Interviewer: The target is a glyoxalase from an unclassified Sphingopyxis, with the sequence: MKVRDLYPLITTARLAAVRDFYVTHFGFAVAFEADWFLYLVGEGEEGARGATLAFMTPDHPSNPPGPELFEGRGMILTIEVGDVAAMHDRLTASGAPIDYPLTREPWGQHRFMTRDPAGVMIDVVEQVEPDPGFWPQYMPG

The starting minibinder is: GAEETYQRLIQATADLMQEIKDTRDEPELVEKYKEQLKEIVEELLELIGDNEELYRLRERIKKAKNHEELLSIGFDILIVGIKGYIDFISQ

Structure prediction before any mutation:
């Protein structure tokens, strides 16, 4: 058996706010939108399918079960970007929350955290060179 | 063209799902909605080509007996349509 696809599907009452957040800040395109369902696709590498992310309301007309709203705990959505500083400036200027300040981590990430209107915690990350000495302390020898 | 056809079929599927949700689960309506879902699947097959999930959905439509089953099928058709659209615009 092979996995044919994997994408988050998150319940929220705030589809319009979520759409605007991801379109405005992360450049997602709306593949489909209705009063009860939102399907977003990120810009992929040339010729490749972008990452996908979906949201639905509790009164979704279909099966599957579980109309419960996402409560904002136990999940972090990591979005890797090419220029985290520029993204941080854009989100800050737009008034998006910054839950963790832009920080260059010693293990090789330059990152900040924000939160979408559904309460999803987002770790926005750019890969960078680790600090000299950080990884050697975990290597044999 | 094909992009507009994807968008139309996706919206038609979503509209049909809403109608199925809003109506009584009666045999006459079940048969009406099975015919409408079958038409959408056939158009998606023309657009996408050979597709195992669409063939399975066609068989599931034939066996469906109530609105709950039709809504489950409709949602799966919707997802196939959306993924086909994404694949189309990504090329």

Designer: All structures and binding effects here come from computation rather than measurement.

Interviewer: What does I10R/L71I do?

Designer: Predicted binding is much weaker, so the starting design remains the incumbent, the best so far. In it, the binder's I10 on helix 1 rests against the target's F32, and its L71 on helix 4 against the target's P61. A charged arginine may suit that aromatic contact poorly, but the variant has no reliable pose to show which substitution is responsible.

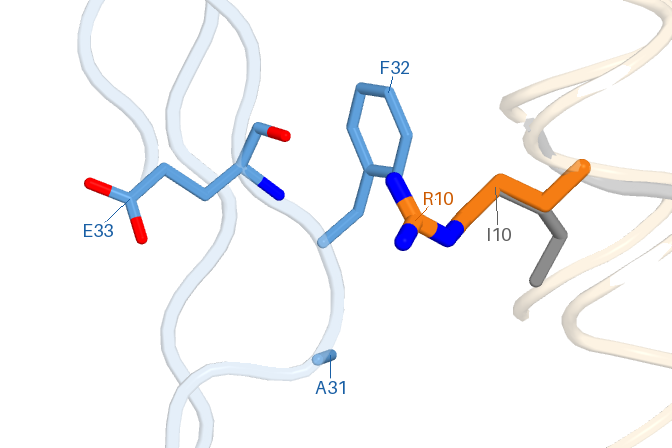
I10R is laid onto the earlier pose near target A31, F32 and E33, with the old side chain gray, the new one orange and target residues blue. These views use one predicted model apiece and draw its polar contacts as dashes; the description keeps to bonds found in a majority of the models.

Interviewer: And A14Y/K83I?

Designer: It underperforms badly in silico and is dropped. Alanine 14 sits against target F32, whereas the much larger tyrosine lies against W36, H60 and P61, and the binder's M17 and F75 both lose target W36. On helix 4, isoleucine gives up K83's salt bridge to target D5 and its packing on Y7, only grazing Y39. Crowding and the lost charge pair could both contribute.

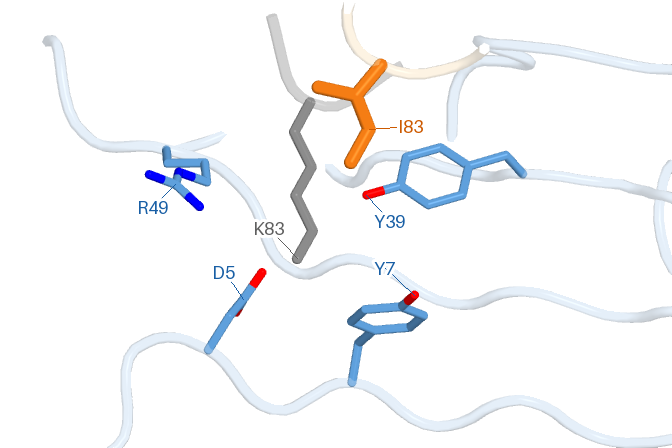
K83I is shown with target D5, Y7, Y39 and R49.

Interviewer: How about K83L/S90L?

Designer: Predicted binding is weaker, and the incumbent stays. Leucine 83 settles against target Y39 and R49, and leucine 90, near the end of helix 4, packs on R49, which serine hardly reaches. That added packing apparently fails to make up for the missing salt bridge to D5.

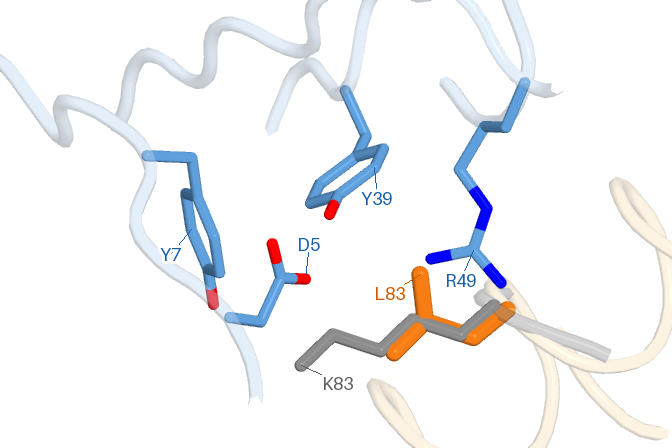
K83L appears beside target D5, Y7, Y39 and R49.

Interviewer: What comes of M17S/F75H?

Designer: This pair underperforms in silico and is set aside. The binder's M17 and F75 both lean on target W36, and neither replacement does. Serine meets P61 instead, while histidine keeps F37, H60 and S62 and hydrogen bonds to H60. The binder's A14 picks up W36, but I suspect that broad tryptophan ring needs larger nonpolar partners.

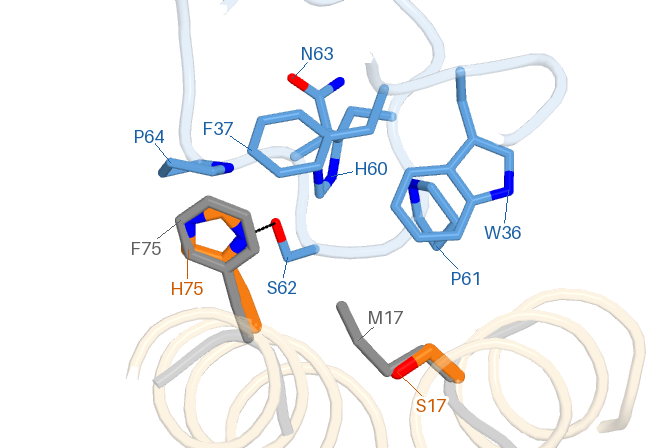
F75H and M17S are drawn with target W36, F37 and H60 through P64.

Interviewer: What happens with L78Y/K83E?

Designer: Predicted binding is far weaker, so neither is kept. With no dependable pose, I can reason only from the incumbent. Its L78 fits among target F32, W36 and F37, where tyrosine may be too bulky, and glutamate at 83 would put a negative charge beside the target's negative D5.

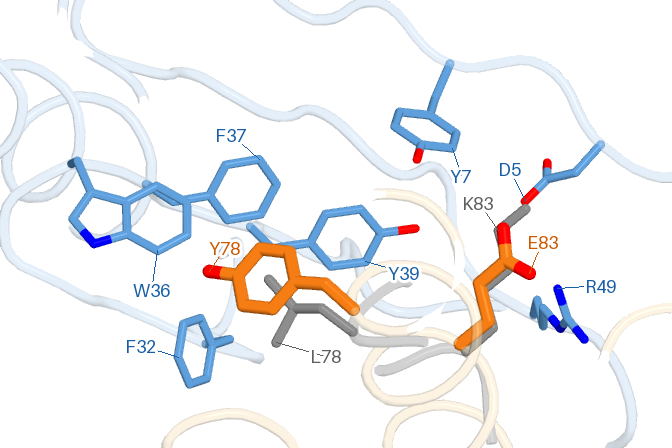
L78Y and K83E are shown with target residues including D5, F32, W36 and F37.

Interviewer: Where does A14T/I79V land?

Designer: Far below the incumbent in silico, and it is discarded. Threonine 14 still touches target F32, though its branched, polar side chain suits a helix less well than alanine. Valine 79 loses isoleucine's packing on target F37 and Y39 and just brushes Y7. This step cannot separate the two effects.

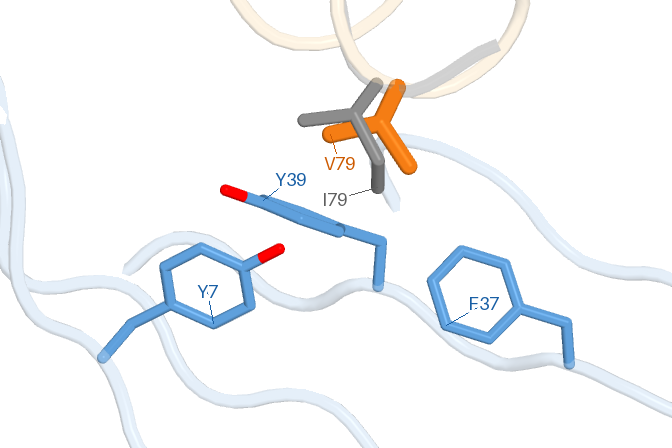
I79V is pictured with target Y7, F37 and Y39.

Interviewer: And F75L/I86M?

Designer: Predicted binding is much weaker, with no trustworthy pose, so the incumbent holds. Its F75 spans target W36, F37, H60 and S62, and its I86 nestles among A31, Y39, V41 and R49. Both replacements are hydrophobic, which suggests that shape matters too at one or both sites.

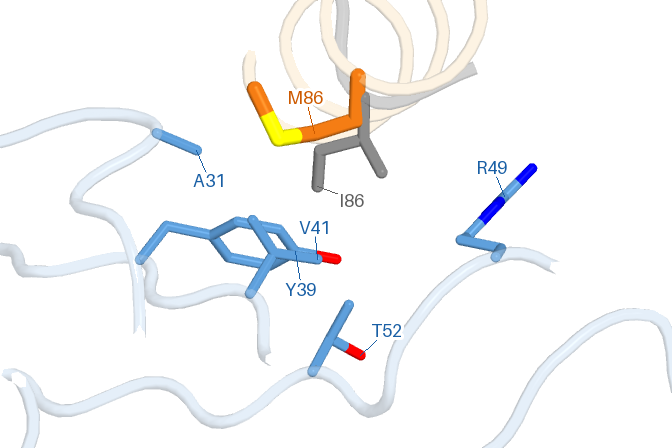
I86M is shown among target A31, Y39, V41, R49 and T52.

Interviewer: What about E53Q/E68K?

Designer: It outperforms the starting design in silico and becomes the incumbent. Glutamate 68 on helix 4 scarcely reaches the target's N63, while lysine packs against that loop residue. Position 53 on helix 3 has no lasting target contact either way. Both substitutions remove negative charge, which might help against a fairly acidic target, but neither can be credited alone.

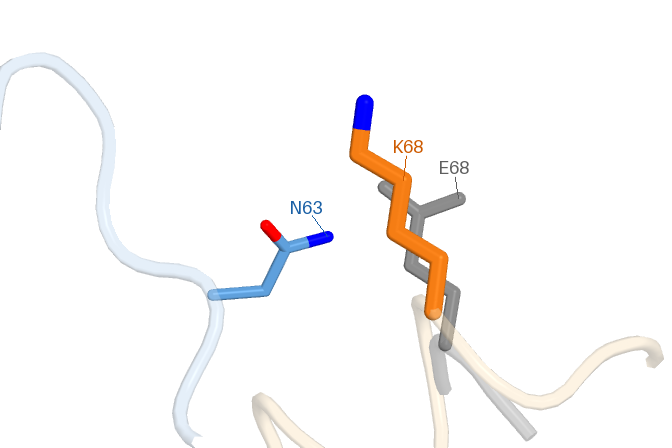
E68K is drawn next to target N63.

Interviewer: How does K38E/I82V compare?

Designer: Predicted binding is far weaker than for the new incumbent, which stays. Position 38 on helix 2 is away from the interface. The binder's I82 packs on target F32, F37 and Y39, and the shorter valine loses F37. Binder L78 also loses F37, and F75 loses M56. The aromatic patch may be underfilled, although the charge reversal could matter too.

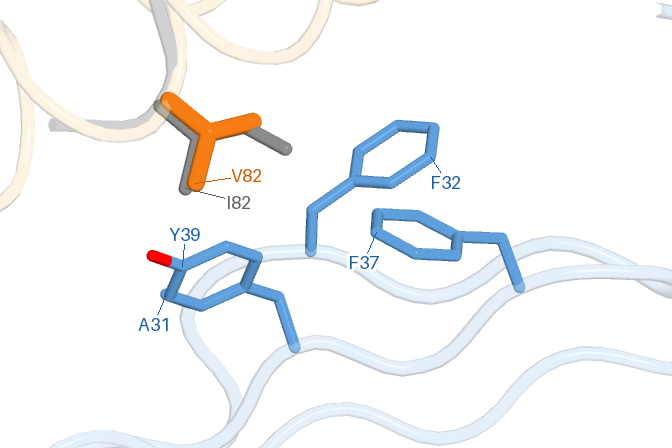
I82V appears with target A31, F32, F37 and Y39.

Interviewer: And L71W/I86L?

Designer: The pair underperforms by a wide margin in silico and is dropped. Leucine 71 only skims the target's P61 to N63 loop in the incumbent, while tryptophan presses on W36, H60, P61 and S62. Meanwhile, binder M17 and F75 lose S62, and K21 loses its hydrogen bond to the backbone of target D59. Leucine 86 keeps isoleucine's partners, so the large ring displacing its neighbours seems the likelier cause.

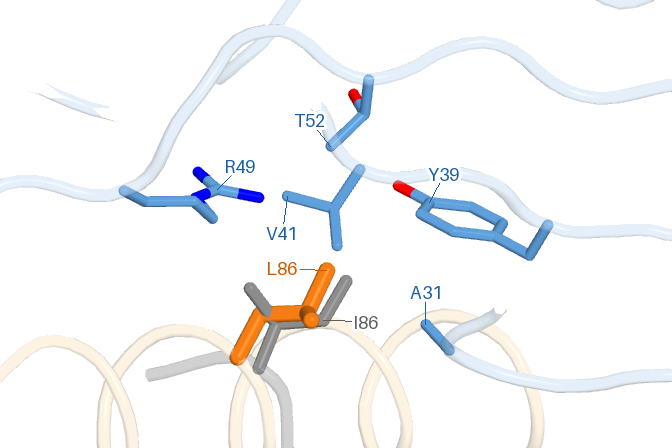
I86L is shown with target A31, Y39, V41, R49 and T52.

Interviewer: What does F75H/L78I give?

Designer: Much weaker predicted binding, leaving the incumbent in place. Histidine 75 gives up target W36 and M56 while picking up H60, isoleucine 78 keeps W36 but loses F37, and binder M17 comes off W36. Every variant that replaces F75 has fared worse, consistent with a need for a large nonpolar ring there.

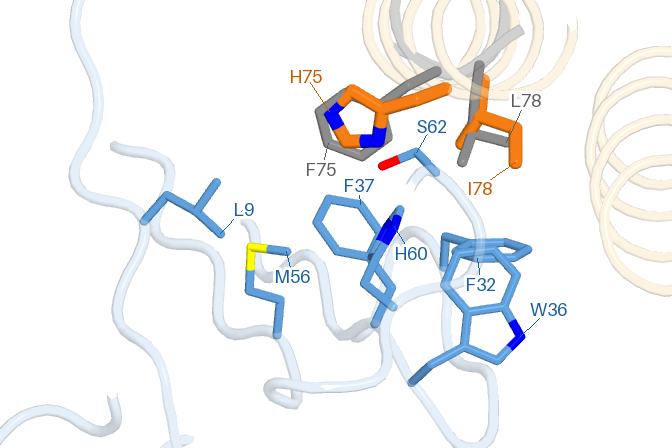
F75H and L78I are drawn with target residues including F32, W36, F37 and M56.

Interviewer: How does I10M/R56E fare?

Designer: Predicted binding is stronger, and both substitutions join the incumbent. Methionine 10 keeps the contact with target F32, and further along helix 1, A14 and Q18 gain W36 while M17 gains P61. Perhaps the flexible methionine lets the helix settle closer. On helix 3, arginine 56 has no steady partner, whereas glutamate lightly touches the target's oppositely charged R4. Either change could be helping.

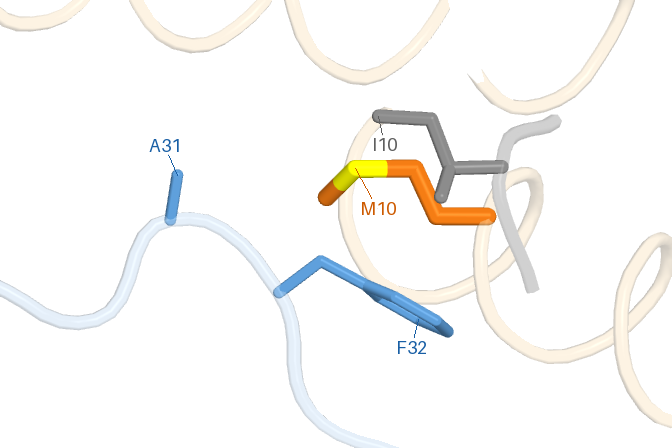
I10M is pictured beside target A31 and F32.

Interviewer: And Q11R/R24E?

Designer: It performs about the same in silico, so the incumbent is retained. Glutamine 11 only grazes target F32 and E33, while arginine packs on F32 and hydrogen bonds to the E33 backbone. Position 24, in a binder loop, stays clear of the target. Binder K21 and Q53 also gain contacts, but Q18 loses target W36 and P61, so gains and losses may cancel.

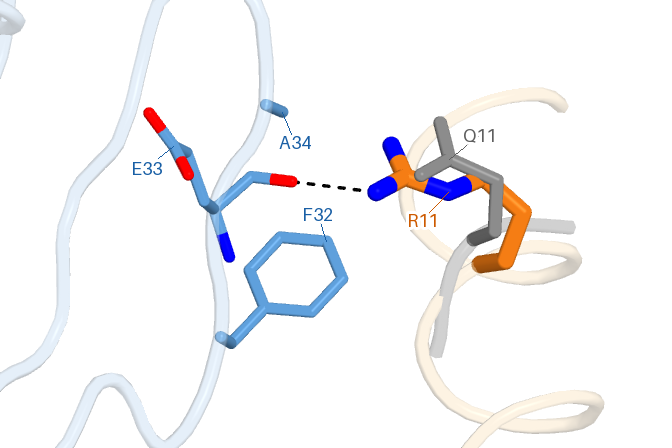
Q11R is shown with target F32, E33 and A34.

Interviewer: What about K68N/Y85D?

Designer: Predicted binding is essentially unchanged, and neither is adopted. Asparagine 68 still packs on target N63, without the backbone hydrogen bond seen with lysine. Aspartate 85 on helix 4 largely gives up tyrosine's contact with target A31, whose backbone gains a hydrogen bond from binder Q7. Neither the lysine nor the tyrosine appears essential.

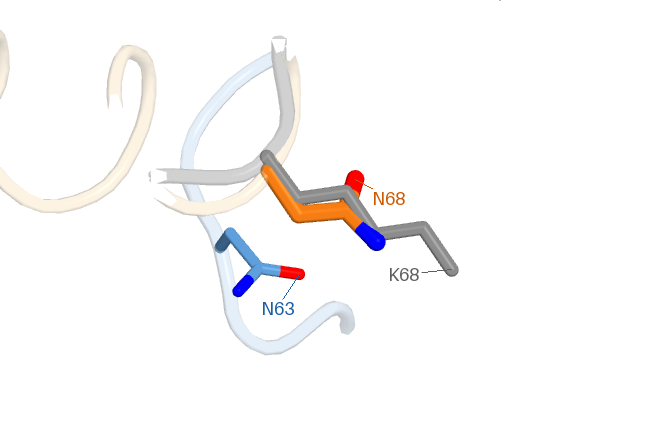
K68N is drawn beside target N63.

Interviewer: What follows from A14L/Y85L?

Designer: It underperforms heavily in silico and is discarded. Leucine 14 adds target A34 to alanine's F32 and W36, but binder Q18 and L78 lose W36. Leucine 85 hardly touches target A31. Since the variant with aspartate at 85 holds up, while every larger residue tried at 14 accompanies a large loss, I infer that position 14 has little spare room.

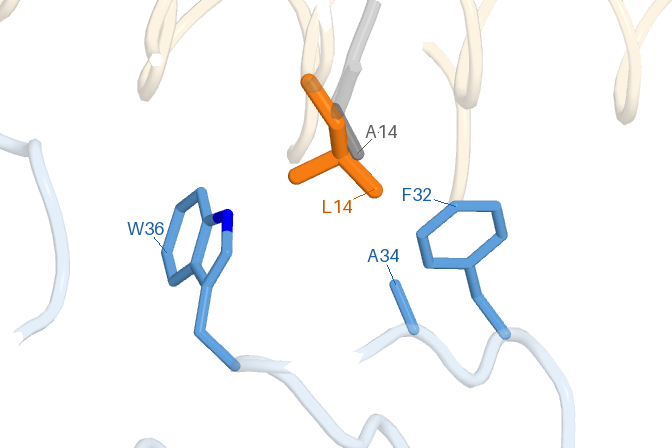
A14L appears with target F32, A34 and W36.

Interviewer: And Q18R/I79T?

Designer: It is about level in silico, so the incumbent stands. Arginine 18 keeps target W36, loses P61 and forms a salt bridge with D35. Threonine 79 loses target F37 and Y39, just as valine does. The salt bridge and other new helix 1 contacts may offset that loss, or position 79 may be fairly tolerant, which would point to A14T in the earlier A14T/I79V result.

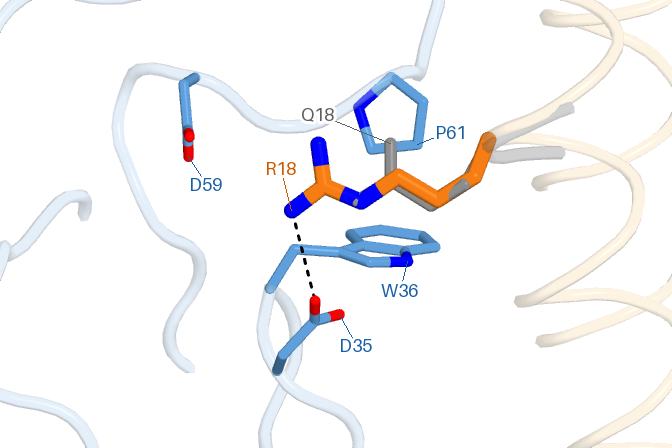
Q18R is shown with target D35, W36, D59 and P61.

Interviewer: Which design is best overall?

Designer: The one carrying I10M/E53Q/R56E/E68K. Its predicted binding is far stronger than the starting design's, and its interface is modelled with confidence. Its sequence is: GAEETYQRLMQATADLMQEIKDTRDEPELVEKYKEQLKEIVEELLELIGDNEQLYELRERIKKAKNHKELLSIGFDILIVGIKGYIDFISQ

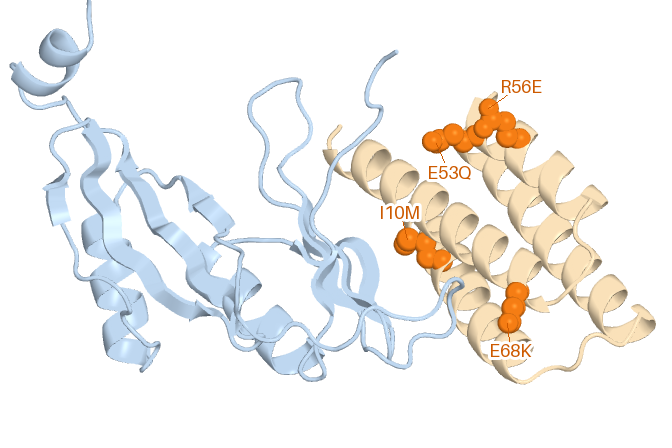
The final complex shows the target in pale blue and the binder in pale orange, with side chains that differ from the start as orange spheres.

Interviewer: What does this target want from a binder?

Designer: The predictions favor a closely fitted hydrophobic face over the target's F32, W36, F37 and Y39. On binder helix 4, that means phenylalanine at 75, leucine at 78 and isoleucine at 82 and 86, with I79 alongside and a modest side chain at 71. Helix 1 does best with methionine at 10 against F32, a small alanine at 14, and M17 and Q18 against W36 and P61.

Around that core, they favor complementary charges: binder K83 with target D5, D87 with R49 and E52 with R4, though only K83 is varied here. Binder K21, K68 and S72 add hydrogen bonds to the target loop from D59 to N63. Positions 11, 24 and 85 look more forgiving, and asparagine seems acceptable at 68.

The changes to avoid appear to be enlarging 14, crowding 71, removing the positive charge at 83, and shrinking or reshaping the central hydrophobic side chains. Because substitutions come in pairs, each of these preferences is an inference. Extra contacts at one position often fail to improve predicted binding when neighbouring residues lose theirs.